A leucine on one helix of the target, a putative regulator of sigma factor from Actinomycetes, lies among several nonpolar side chains of our starting binder, a nanobody. Beside it is a tryptophan, and nearby are aspartates that offer charge.

Target sequence: MVSTEAVADPFVHPALFYRDDEDYLAGTLPFVLDGLRAAEPVAVAVPGANLRLLRTALGRDGERVRFLDMAEAGRNPGRIIPTVLRDFADRHPGGRVRIIGEPVWAGRTAAEYGPCVQHEALINLAFTGRAVTILCPYDTGGLDTDALADAWLTHPVVIEDGR

Starting nanobody: EVQLVESGGGLVQPGGSLRLSCAASGVTISNQIFGWFRQAPGKGREFVATHQTFGTIGRTNYADSVKGRFTISRDNAGNSVYLQMNSLRAEDTAVYYCLFHQFYGDPDEYGKRYWGQGTQVTVSS

Every structure and binding outcome here comes from computation, not experiment. Numbering runs sequentially along each chain, not by an antibody scheme. Mutated residues always belong to the binder, and the residues they touch to the target. Each mutant is made from, and compared with, the best design so far.

We begin in CDR3 with glycine 111 to phenylalanine and arginine 113 to lysine. Gly111 grazes Gly114, while Arg113 forms salt bridges with Asp146 and Asp150. With these mutations applied, predicted binding is reduced. The mutant has no reliable pose. The ring may be too bulky, or lysine may bridge the aspartates less well than arginine's broad tip.

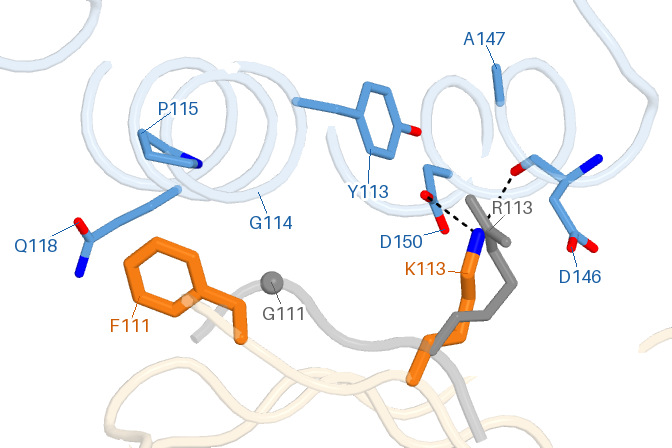
Arginine 113 to lysine and glycine 111 to phenylalanine near the target's Gly114, Asp146 and Asp150, with old side chains gray, new ones orange and target residues blue. In every panel, a dashed line is a polar contact in that particular model; the text goes by what most predictions agree on, which may be fewer bonds.

Next come glycine 35 to leucine in CDR1 and isoleucine 57 to lysine in CDR2. Gly35 brushes Leu153, and Ile57 rests on Leu125. In the prediction, this mutant falls far short of the best design so far. No convincing complex forms, perhaps because leucine lacks room or because lysine brings charge to a greasy contact.

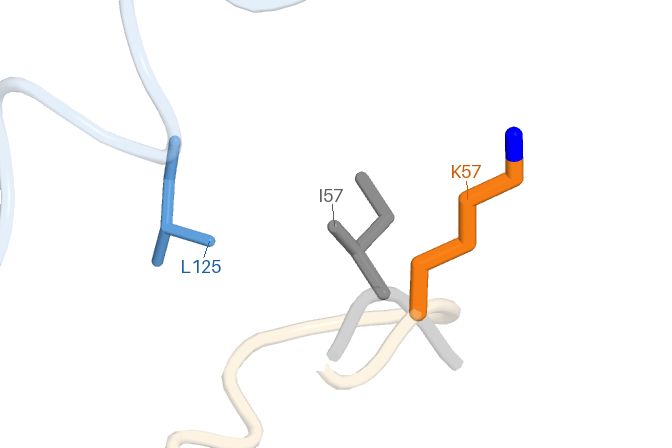
Isoleucine 57 to lysine by the target's Leu125, overlaid on the earlier design's pose.

Consider glutamine 52 to lysine in CDR2 with tyrosine 110 to serine in CDR3. Gln52 hydrogen bonds to Asn124 and the Ala121 backbone; Tyr110 skims Gly114 and Gln118. Swap these in and we get a much weaker predicted binder. Its placement is uncertain. Lysine cannot both donate and accept hydrogen bonds as an amide does, which may matter.

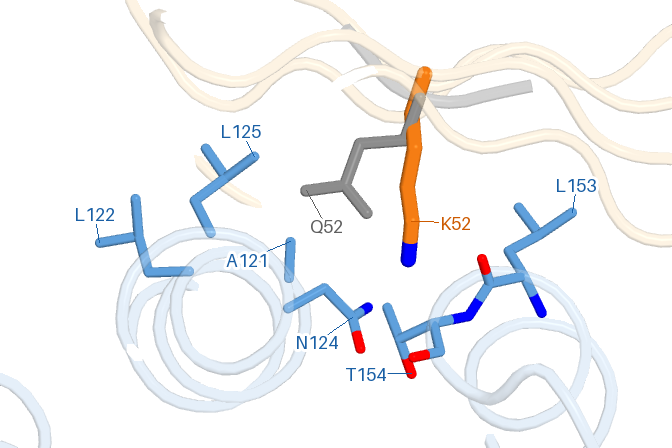
Glutamine 52 to lysine near the target's Ala121 and Asn124, overlaid on the earlier design's pose.

Threonine 50 to glutamine and leucine 99 to glycine alter CDR2 and CDR3 residues that both lean on Leu153. If they are introduced, binding is expected to weaken. No dependable pose emerges; losing nonpolar cover around Leu153 is a plausible cause.

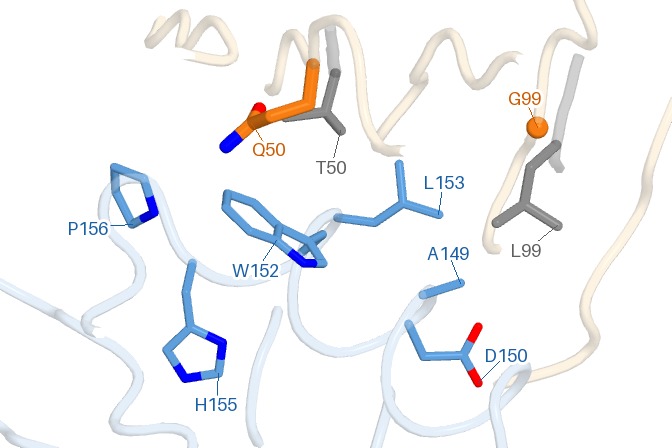
Threonine 50 to glutamine and leucine 99 to glycine around the target's Trp152 and Leu153.

Glutamine 52 to glutamate and arginine 113 to serine replace the partner of Ala121 and Asn124 and the partner of Asp146 and Asp150. The model says they greatly weaken the interface. It cannot place the binder with confidence. Glutamate normally donates no hydrogen bonds and serine makes no salt bridges, so either could be responsible.

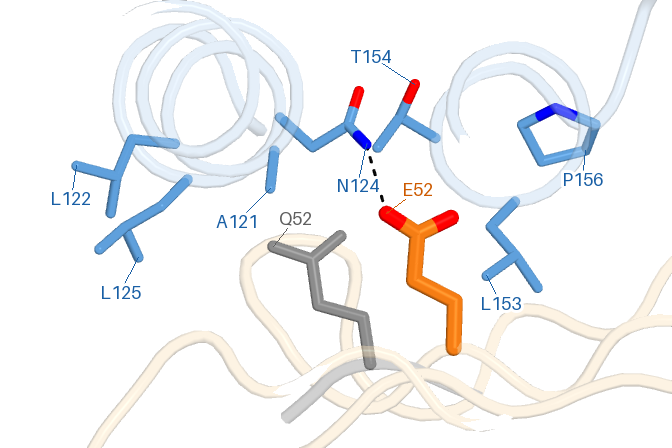
Glutamine 52 to glutamate near the target's Ala121, Asn124 and Leu153.

Isoleucine 33 to alanine shortens a CDR1 side chain lying against Ala121 and Leu153. With it applied, predicted binding is enhanced, and we carry it forward. Ala33 keeps only the Leu153 contact. The binder's Gln52 now trades its hydrogen bonds to Ala121 and Asn124 for the backbone of Trp152, Leu153 and His155. The smaller residue probably lets its neighbour settle there.

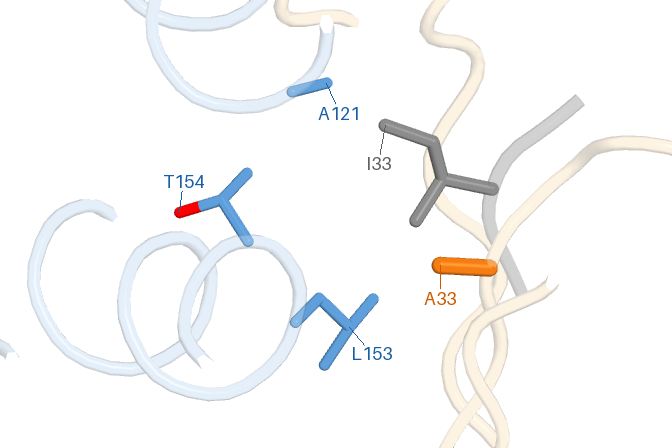
Isoleucine 33 to alanine beside the target's Ala121 and Leu153.

Glutamine 52 to leucine, made alone, changes the residue holding that backbone. By prediction, the mutant stands far below the best design so far. It finds no trustworthy pose. Leucine is similar in size but has no polar tip, suggesting that the hydrogen bonds are what count.

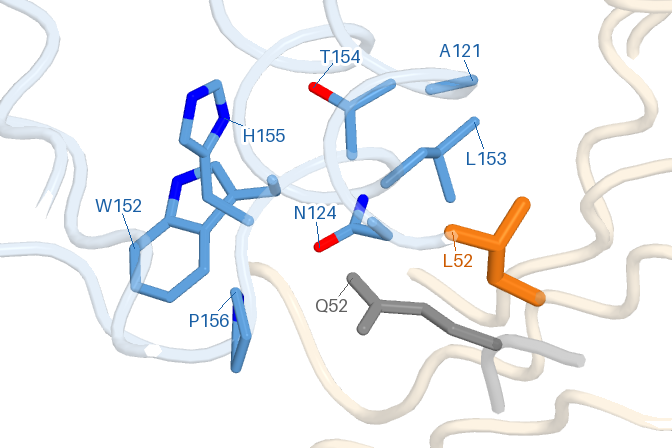
Glutamine 52 to leucine near the target's Trp152, Leu153 and His155.

Now take tyrosine 110 to serine with glycine 111 to proline. Tyr110 at this stage hydrogen bonds to Gln118, and Gly111 lightly touches Gly114 and Val117. Swap them in and the nanobody becomes a stronger predicted binder, so both stay. Ser110 has no steady contact, but Pro111 sits against Gly114 and Gln118, and the binder's Tyr104 gains a hydrogen bond to the Ala121 backbone. Proline may stiffen the loop while adding a compact nonpolar surface, though we cannot divide the credit.

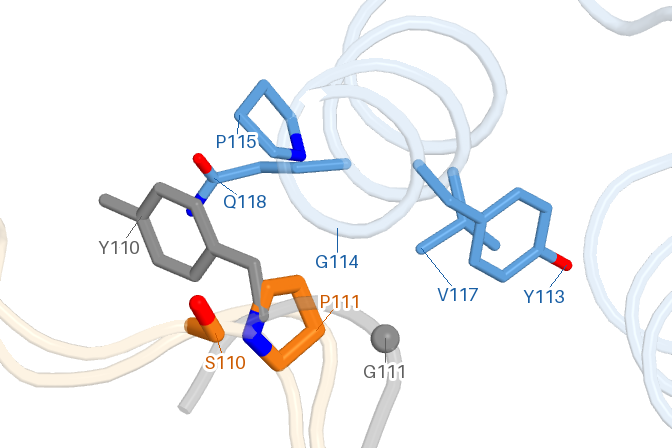
Glycine 111 to proline and tyrosine 110 to serine by the target's Gly114, Val117 and Gln118.

Glutamine 32 to asparagine accompanies histidine 101 to methionine. Gln32 in CDR1 has no lasting contact; His101 in CDR3 touches Val117 and hydrogen bonds to Asp150. If they are introduced, binding is predicted to improve greatly, and we keep both. Asn32 stays off the target, Met101 lies against Asp150 and Leu153, and the binder's Phe54 gains Ala121 and Leu125. Flexible, nonpolar methionine may fit well enough to outweigh the lost hydrogen bond, although Asn32 could help indirectly.

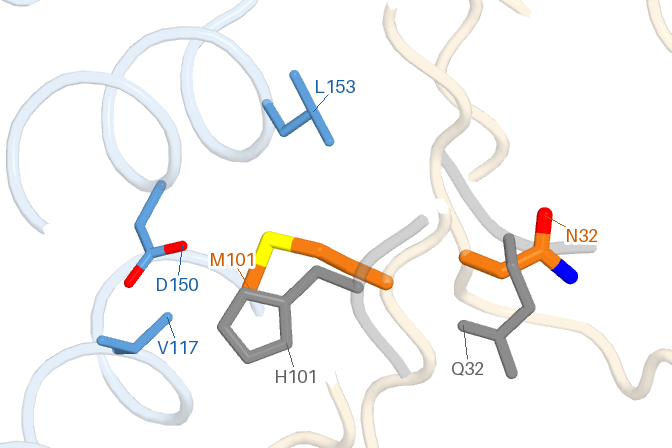
Histidine 101 to methionine and glutamine 32 to asparagine, with the target's Val117, Asp150 and Leu153.

Alanine 33 to isoleucine and proline 111 to glycine restore starting residues. Ala33 touches Leu153, and Pro111 touches Gly114, Val117 and Gln118. The model says the reversal severely weakens the interface. The pose becomes unreliable, consistent with crowding at 33, a looser loop at 111, or both.

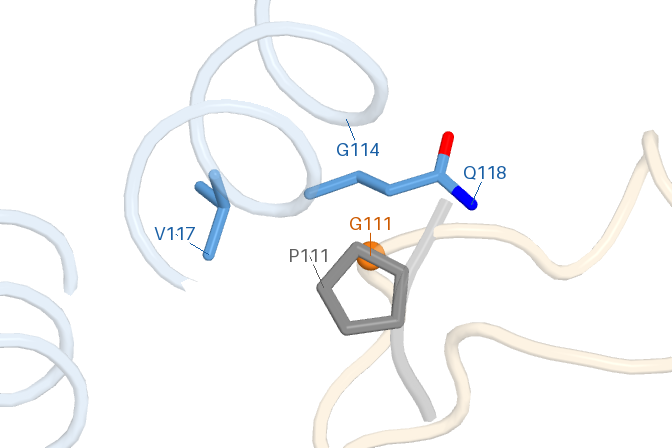
Proline 111 to glycine near the target's Gly114, Val117 and Gln118.

In CDR2 we try glutamine 52 to glycine and phenylalanine 54 to serine. Gln52 bonds to the Trp152 and His155 backbone, while Phe54 covers Ala121, Asn124 and Leu125. With these applied, predicted binding is sharply reduced. Neither replacement keeps a steady contact, presumably for lack of reach, and the binder's Arg59 loses its salt bridge to Asp9.

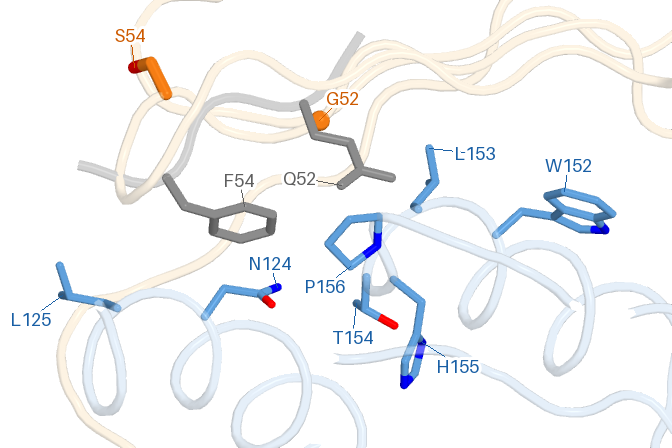
Phenylalanine 54 to serine and glutamine 52 to glycine near the target's Leu125, Trp152 and His155.

Phenylalanine 103 to leucine and glutamate 109 to serine both fall in CDR3. Phe103 spans Ala121 and Thr154; Glu109 grazes Gly114, Pro115 and Gln118. This mutant is computed to underperform the best design so far by a wide margin. Leu103 reaches only Ala121, Ser109 hardly meets Gln118, and the binder's Tyr104 loses a backbone hydrogen bond to Gln118. The ring may be needed to fill the space between helices.

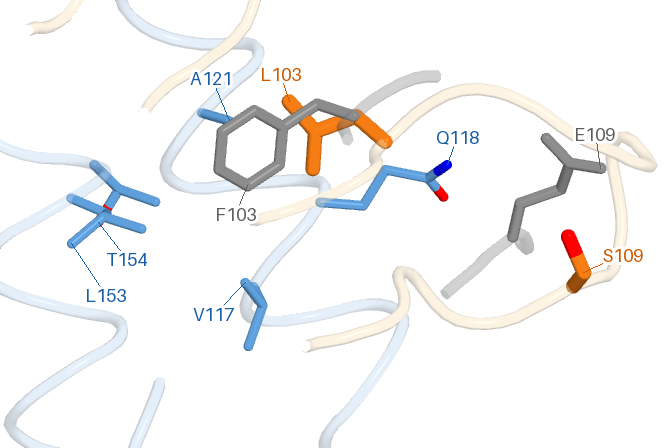
Phenylalanine 103 to leucine and glutamate 109 to serine near the target's Gln118, Ala121 and Thr154.

Isoleucine 29 to serine in CDR1 comes with glycine 105 to leucine in CDR3. Ile29 has no stable contact, and Gly105 skims Gln118 and Leu122. Swap them in and predicted binding ends up stronger, so both are retained. Ser29 remains away from the target, and Leu105 only brushes Gln118, Leu122 and Leu125. These contacts explain little, but elsewhere the binder's Leu99, Glu109 and Arg113 gain packing on Ala149, Gln118 and Asp146 respectively, hinting at a subtle reseating.

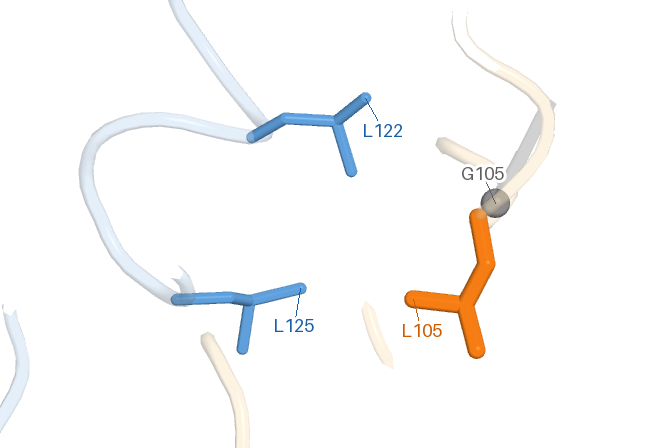
Glycine 105 to leucine beside the target's Leu122 and Leu125.

Glycine 35 to proline and glycine 55 to aspartate add side chains where the binder just grazes Leu153 and Leu125, respectively. If they are introduced, binding is expected to weaken. Both new residues pack against those leucines, but the binder's Leu99 loses Ala149 and Leu153, and its Phe37 loses Trp152. Proline may displace better contacts, and aspartate is a poor partner for leucine.

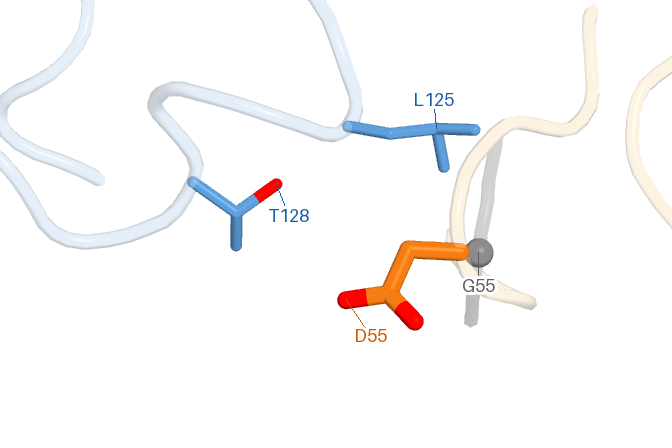
Glycine 55 to aspartate near the target's Leu125 and Thr128.

Phenylalanine 54 to tyrosine is paired with glutamate 109 to glutamine. Phe54 lies on Ala121, Asn124 and Leu125, and Glu109 on Gln118. The model says the interface remains about as strong, and the mutations are not adopted. Tyr54 gives up Leu125 but hydrogen bonds to the Leu153 backbone, while Gln109 makes only glancing contacts. Gains and losses may cancel.

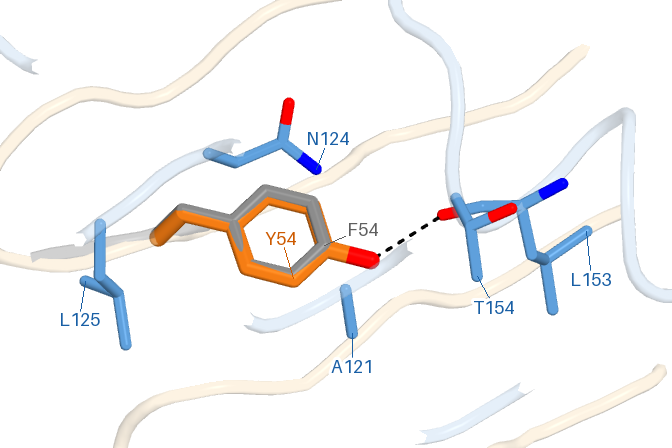
Phenylalanine 54 to tyrosine among the target's Ala121, Asn124, Leu125 and Leu153.

The best design overall therefore carries Ser29, Asn32, Ala33, Met101, Leu105, Ser110 and Pro111. It has a confidently modelled interface and is predicted to bind far better than the start.

Final nanobody: EVQLVESGGGLVQPGGSLRLSCAASGVTSSNNAFGWFRQAPGKGREFVATHQTFGTIGRTNYADSVKGRFTISRDNAGNSVYLQMNSLRAEDTAVYYCLFMQFYLDPDESPKRYWGQGTQVTVSS

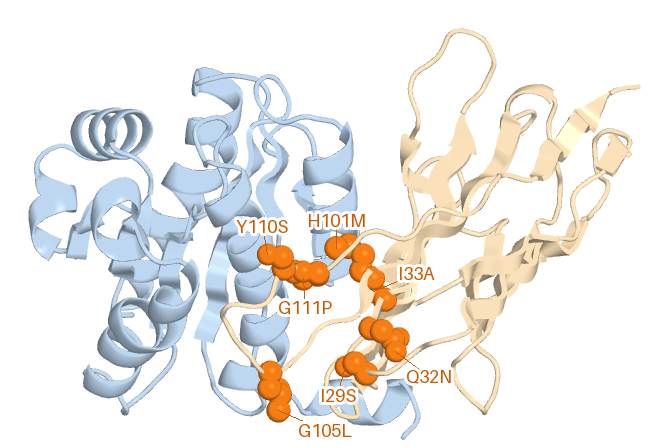
The whole final complex, with the target pale blue, the binder pale orange and side chains that differ from the start as orange spheres.

What does this target want? The predictions favor nonpolar cover for its Leu153, supplied by the binder's Ala33, Phe37, Leu99 and Met101, with framework Phe37 and Phe47 against its Trp152. They favor a small residue at binder position 33 and glutamine at 52 to bond with the target's backbone. These choices at 33 and 52 have the cleanest support, since each position is tested alone.

Paired mutations suggest keeping aromatic rings at binder positions 54 and 103 by the target's Ala121, proline at 111 against its Val117 and Gln118, and arginine at 113 facing its Asp146 and Asp150. They also argue against enlarging the binder's Gly35, placing charge beside the target's Leu125, or stripping away the side chains that span the site.